Student: A phenylalanine sits on a helix at this target's binding site, with acidic residues close by. The protein is Activator of Hsp90 ATPase homologue 1/2-like C-terminal domain-containing protein.

Its sequence, possibly a single domain, is: MTNTLNKSIYLKASKADVWAFLTDPDKLAMWFHKPKTALAQGDAYAMYGTTSGDKLMWGDIITATPHSYLEYTFTIAPMGDATSTVKWTLEDVAGGTRLSLVHEGLPAGEDAFVLTLALDKGWDGHFAQLRDALHGAD

The starting minibinder, 77 residues long, is: NPIRRLLERLAESDDEALAAIARRMLELEPFLEELFREVERRVSDPARRERLERIARELHNQMMRDLKAQLEARLRQ

Computed backbone of the complex, before any changes:
Amino acid sequence: MTNTLNKSIYLKASKADVWAFLTDPDKLAMWFHKPKTALAQGDAYAMYGTTSGDKLMWGDIITATPHSYLEYTFTIAPMGDATSTVKWTLEDVAGGTRLSLVHEGLPAGEDAFVLTLALDKGWDGHFAQLRDALHGAD
Amino acid sequence: NPIRRLLERLAESDDEALAAIARRMLELEPFLEELFREVERRVSDPARRERLERIARELHNQMMRDLKAQLEARLRQ
């Protein structure tokens, strides 16, 4: 048994712009964590704190369909050996893009509720920063 | 608590980037206690409680560490 987080936000930006914010290191650093190279299908990746430089998360890029869909595995230190999957979907809507997150495969059992609460809180914070970066920047 | 008071002052700063960092830290500060309450509510075994509280603390520390570094870097400017 695993847990899944589902979230969607609406962004006043094109799918191309949103895609750049999901894959480009300098743009990811504005709202999330910074990888060493752009996220590309088939690569292993790790992301680092934008100021601390600490390795915060890592995994493999499973699918990267430009401007449409990004899927990668996701592990952070408190998960130990466990891994999960992050799936991003980008959809055109009037005036912008709907960005949807499915974060699935999270460990179940006694660790699931603590990790789930922390990731839920963390994603909300990152989404607020993403919105600010895309809407407040000019 | 002197740290909380500092963050509260910084959250009202004219420097919007600094204020945003401080507000995020203030939002996350009580979240650790929320995680502890959930562990205590759901888990009766003391050894499992201790392990889960350690995991919660590690998660919270990870969330806060980069924000603290960002705050320190901004204050140096």

Tutor: All the structures and outcomes here are computed predictions, not measurements. Each round mutates the best binder so far, the incumbent, and is judged against it.

Student: Round one puts tyrosine in place of Leu28 and leucine in place of Phe31, on binder helix 2. Both original residues touch target Lys121, and Phe31 also meets target Leu117 and Ala118. How does the variant fare?

Tutor: It is predicted to fare far worse, with no reliable binding arrangement. Tyrosine may crowd the target helix, but the mutations' effects can't be separated.

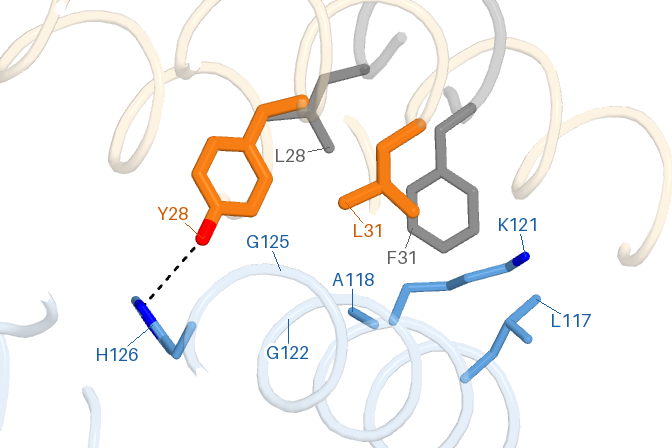
Tyrosine for Leu28 and leucine for Phe31 near target Leu117, Ala118 and Lys121, with old side chains gray, new ones orange and target residues blue. The close-ups each come from a single predicted structure, whose polar contacts are dashed; the discussion ignores those that don't recur across predictions.

Student: Binder Val39 grazes target Val114, while Leu59, on binder helix 3, rests against target Pro78, Leu115 and Ala118. Is binding worse or better with isoleucine in place of Val39 and phenylalanine in place of Leu59?

Tutor: Worse, by prediction, and the binder's placement is uncertain. Both mutations add hydrophobic bulk, which may not fit.

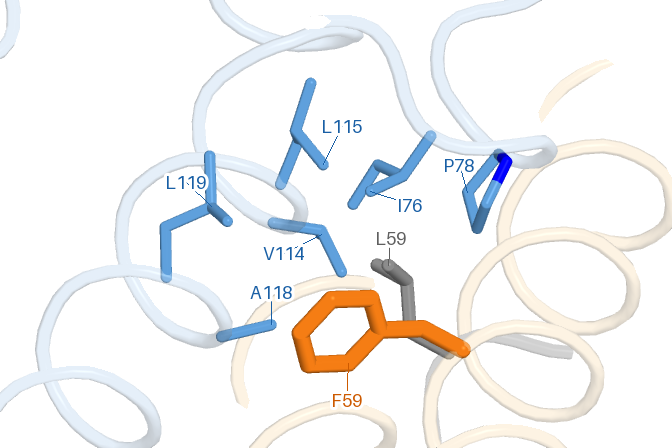
Phenylalanine for Leu59 near target Pro78, Leu115 and Ala118.

Student: Take glutamine in place of Phe31 and histidine in place of binder Arg48, which forms a salt bridge with target Glu110. Does this variant bind more tightly than the incumbent?

Tutor: No, it is expected to bind far less tightly, and no dependable complex emerges. Glutamine brings polarity to a greasy contact, and the shorter, mostly neutral histidine probably can't keep the bridge.

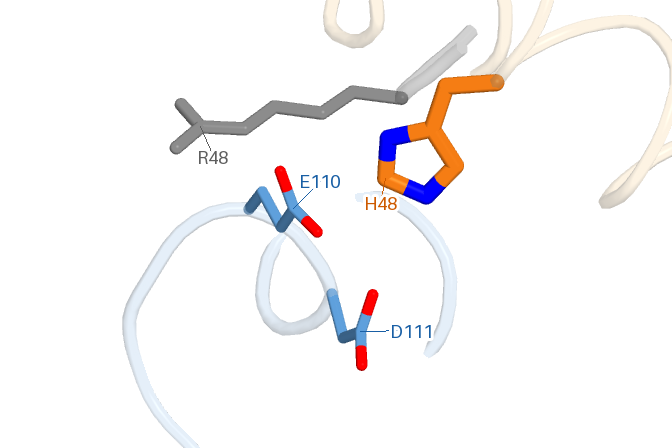
Histidine for Arg48, overlaid on the earlier design's pose, near target Glu110 and Asp111.

Student: Binder Arg24 lies against target Gly125. What happens if we go with tyrosine in place of Arg24 and valine in place of Phe31?

Tutor: Modelled binding gets much weaker, leaving no trustworthy contacts to explain it. Valine's short reach and poor helix preference could contribute, as could the rigid tyrosine.

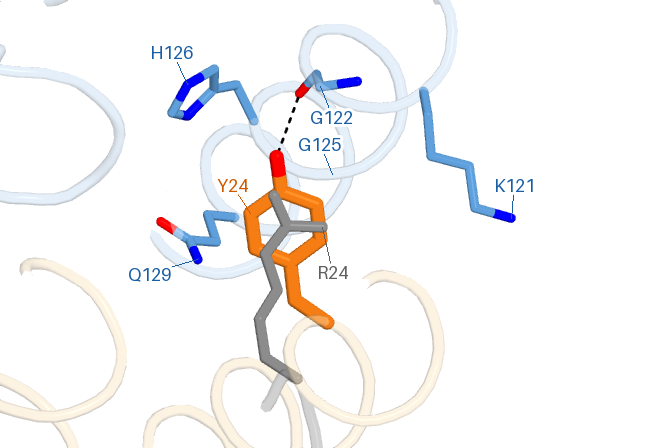
Tyrosine for Arg24 near target Gly125, His126 and Gln129.

Student: Suppose we introduce alanine in place of Phe31 and isoleucine in place of Val39, both facing the target helix that carries Val114 and Leu117. What happens to binding?

Tutor: Predicted binding decreases sharply, with no clear docking. Alanine may leave a gap where the ring sits, though isoleucine could share the blame.

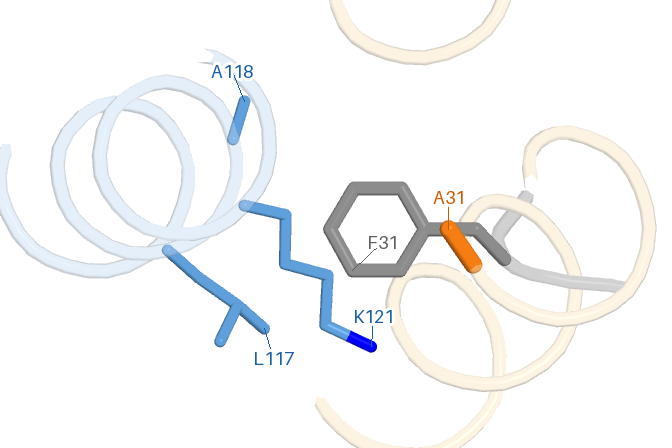
Alanine for Phe31 near target Leu117, Ala118 and Lys121.

Student: Binder Glu27 pairs with target Lys121. Binder Asp66 hydrogen-bonds to the target loop's backbone at Thr50, Thr51 and Ser52, and to the Thr50 and Ser52 side chains. Do alanine in place of Glu27 and proline in place of Asp66 strengthen or weaken the complex?

Tutor: They greatly weaken the computed complex, and its geometry becomes doubtful. Two interacting carboxylates disappear, and proline probably distorts helix 3 too.

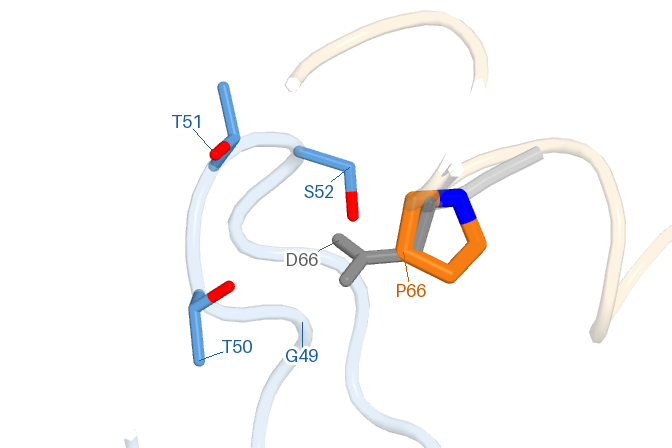
Proline for Asp66, overlaid on the earlier design's pose, near target Gly49 through Ser52.

Student: Binder Leu52 touches target Asp111, and binder Ala69 touches target Thr51 and Ser52. How do isoleucine in place of Leu52 and glycine in place of Ala69 fare?

Tutor: Worse in the prediction, without a settled position on the target. Both replacements favor helices less, so helix 3 may suffer.

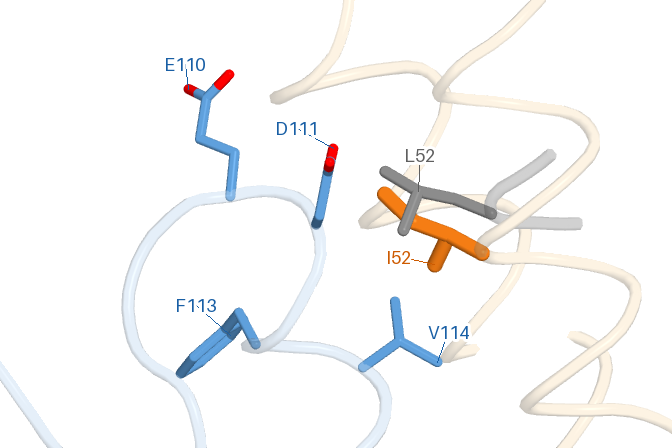
Isoleucine for Leu52 near target Asp111, Phe113 and Val114.

Student: Binder Arg42 leans on that target phenylalanine, Phe113. Is binding worse or better with lysine in place of Arg42 and leucine in place of Phe31?

Tutor: Predicted binding is worse, so the starting design remains the incumbent. Lys42 still touches Phe113. Leu31 keeps target Ala118 and Lys121 but loses Leu117, while binder Arg24 gains target Gln129. Thinner packing at either mutated position might be the cost.

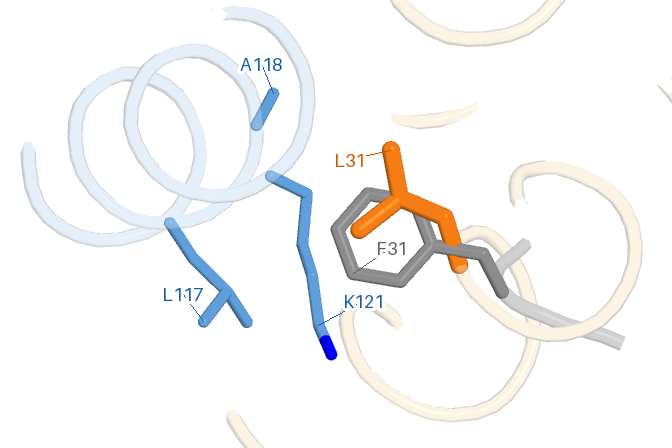
Leucine for Phe31 near target Leu117, Ala118 and Lys121.

Student: Now take aspartate in place of Glu27 and leucine in place of Phe31, both neighbors of target Lys121. Does this variant bind more tightly?

Tutor: Yes, far more tightly by prediction, and it becomes the incumbent. Asp27 keeps the salt bridge and adds a backbone hydrogen bond with Lys121, now Leu31's only packing partner. The smaller pair may let the helices sit closer. Leu31 also appears in two losing variants, so its companion mutation seems to matter, but Asp27 is not tested alone.

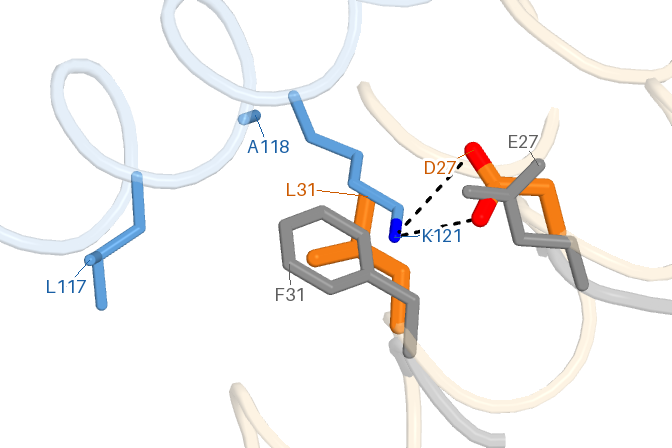
Aspartate for Glu27 and leucine for Phe31 near target Leu117, Ala118 and Lys121.

Student: In that design, binder Glu38 lies across target Phe113 and Leu117, and binder Ala73 brushes target Thr51. What happens with leucine in place of both Glu38 and Ala73?

Tutor: Computed binding gets much weaker, with no credible arrangement. Leucine looks suited to Glu38's hydrophobic neighbors, so the contacts don't explain this.

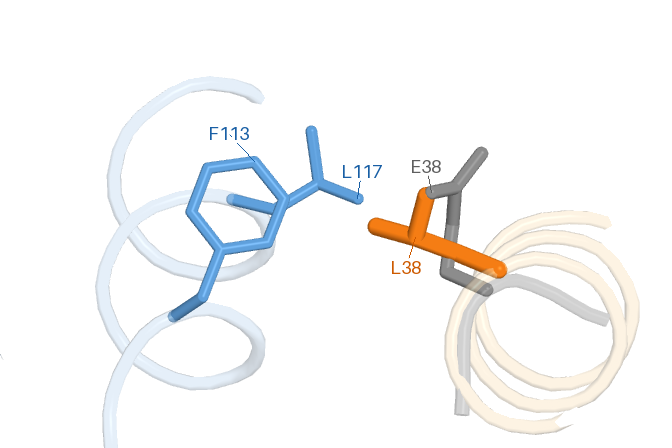
Leucine for Glu38 near target Phe113 and Leu117.

Student: Suppose we introduce glutamine in place of Arg24, beside target Gly125, and histidine in place of Ala69, against target Thr51 and Ser52. What happens to binding?

Tutor: It is predicted to fall steeply, and the interface is unresolved. Histidine may be too large so near the loop, though losing arginine could also matter.

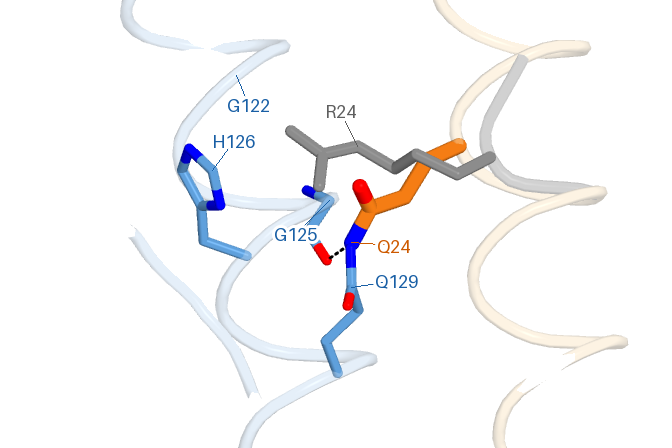
Glutamine for Arg24 near target Gly125, His126 and Gln129.

Student: Binder Val39 now touches target Phe113, while binder Gln62 only skims target Leu56, Ile76, Ala77 and Pro78. Do isoleucine in place of Val39 and histidine in place of Gln62 strengthen or weaken the complex?

Tutor: They strengthen the modelled complex, and both carry forward. Ile39 reaches target Val114 as well as Phe113. His62 hydrogen-bonds to the Leu56 backbone and nestles against Leu56, Ile76 and Pro78. Binder Met63 gains target Ala118, while binder Arg24 leaves target Gly125. The ring plausibly fills space that glutamine leaves open. Ile39 also features in two losing variants, so the credit goes to the pair.

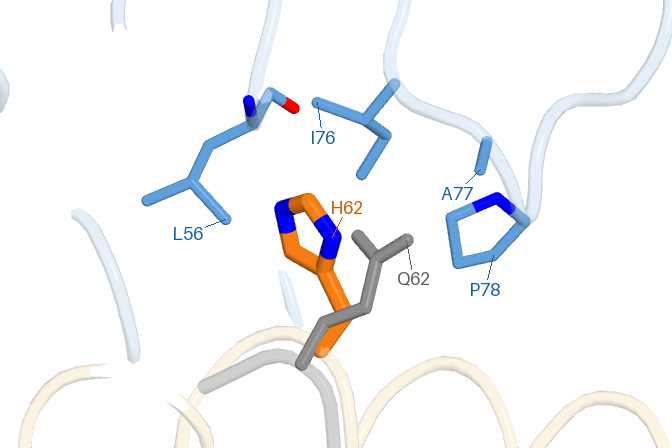
Histidine for Gln62 near target Leu56, Ile76 and Pro78.

Student: Binder Arg42 rests on target Phe113, and binder Ala73 just reaches target Thr51. How do alanine in place of Arg42 and glycine in place of Ala73 fare against the new incumbent?

Tutor: Far worse by prediction, with no convincing placement. Alanine may uncover the Phe113 ring, and glycine may loosen the end of helix 3.

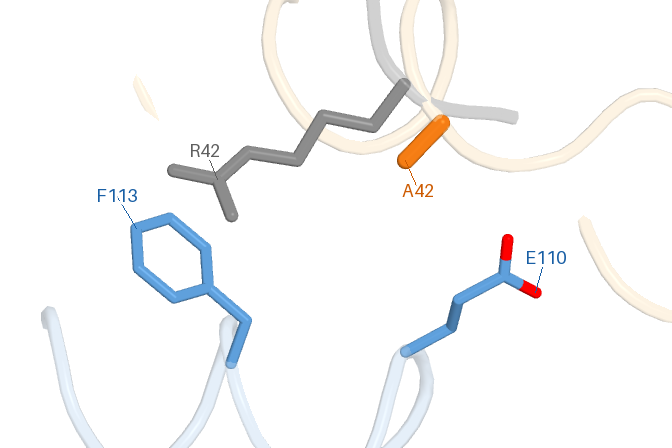
Alanine for Arg42 near target Glu110 and Phe113.

Student: Binder Leu52 now meets target Asp111, Phe113 and Val114, and binder Leu59 meets target Pro78, Val114, Leu115 and Ala118. Is binding worse or better with isoleucine in place of Leu52 and phenylalanine in place of Leu59?

Tutor: Far worse, the prediction says. Phe59 adds target Ile76 and Leu119 but loses Val114, and Ile52 keeps only Asp111. Binder Ile39 and Val43 lose Phe113, and binder Gln70 loses its hydrogen bond to target Thr50. The new shapes may shift the binder, trading a local gain for wider losses. Each mutation also appears in an earlier losing variant.

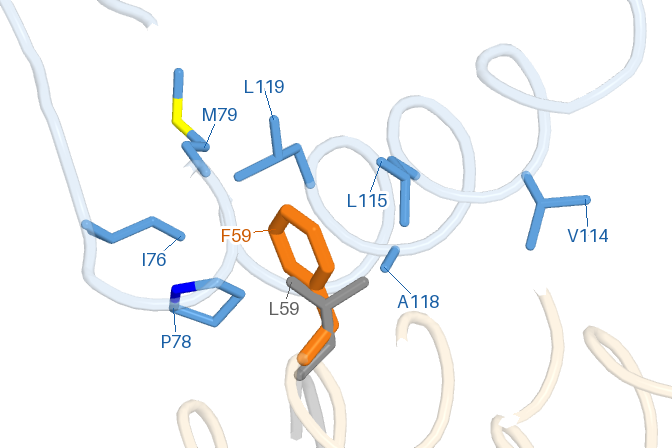
Phenylalanine for Leu59 near target Ile76, Pro78, Leu115 and Leu119.

Student: Binder Ile39 covers target Phe113 and Val114, and binder Arg51 forms a salt bridge with target Asp111. With tyrosine in place of Ile39 and tryptophan in place of Arg51, does the variant bind more tightly?

Tutor: No, it is modelled to bind far less tightly, with no reliable geometry. Two large aromatic side chains probably crowd the site, and tryptophan can't form the salt bridge.

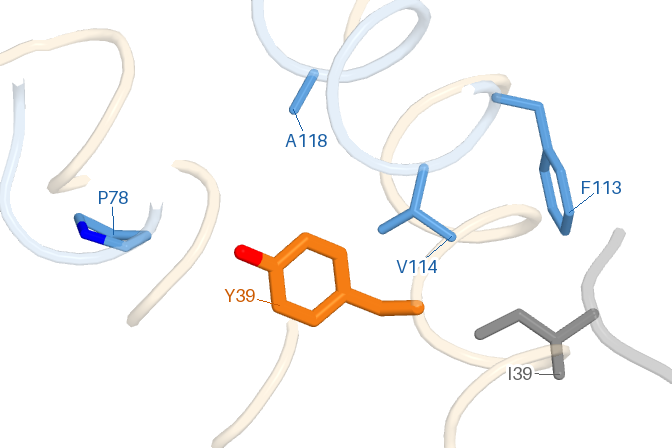
Tyrosine for Ile39, overlaid on the earlier design's pose, near target Phe113 and Val114.

Student: Binder Leu35 touches target Val114 and Leu117. What happens with valine in place of both Leu35 and Leu52, which meets target Asp111, Phe113 and Val114?

Tutor: Expected binding gets much weaker, and the docking is uncertain. Valine probably reaches less far and supports the helices less well.

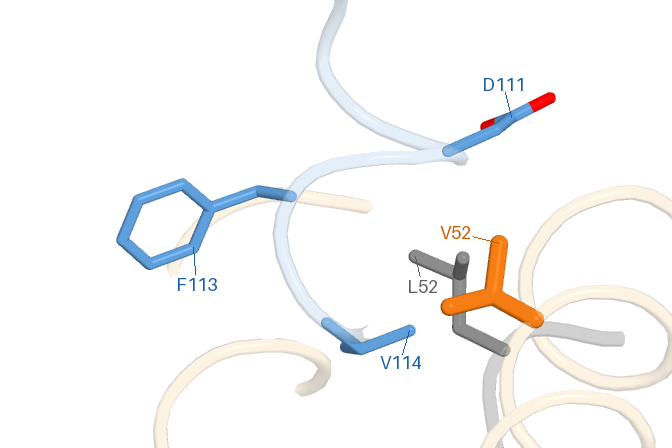
Valine for Leu52 near target Asp111, Phe113 and Val114.

Student: Which design is best overall?

Tutor: The one with Asp27, Leu31, Ile39 and His62, predicted to bind far better than the start, with a confidently modelled interface: NPIRRLLERLAESDDEALAAIARRMLDLEPLLEELFREIERRVSDPARRERLERIARELHNHMMRDLKAQLEARLRQ

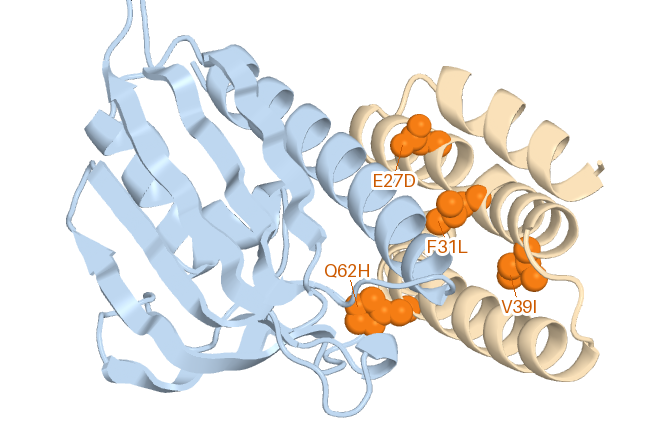
The final complex, with the target pale blue, the binder pale orange and the mutated side chains as orange spheres.

Student: What does this target want from a binder?

Tutor: The predictions favor medium-sized aliphatic side chains, binder Leu31, Leu35, Ile39, Leu52 and Leu59, along the target helix from Phe113 to Lys121, with binder Glu38 and Arg42 flanking Phe113. Around these they favor matched charges: binder Asp27 with target Lys121, binder Arg48 and Arg51 with the target's Glu110 and Asp111 patch, and binder Arg65 with target Asp54. Binder His62 and Asp66 supply hydrogen bonds to the target backbone, with a small Ala69 beside the loop. The predictions disfavor new aromatic rings at binder positions 28, 39, 51 and 59, branching near the backbone at 35 and 52, and glycine or proline in helix 3, although each warning rests on paired mutations.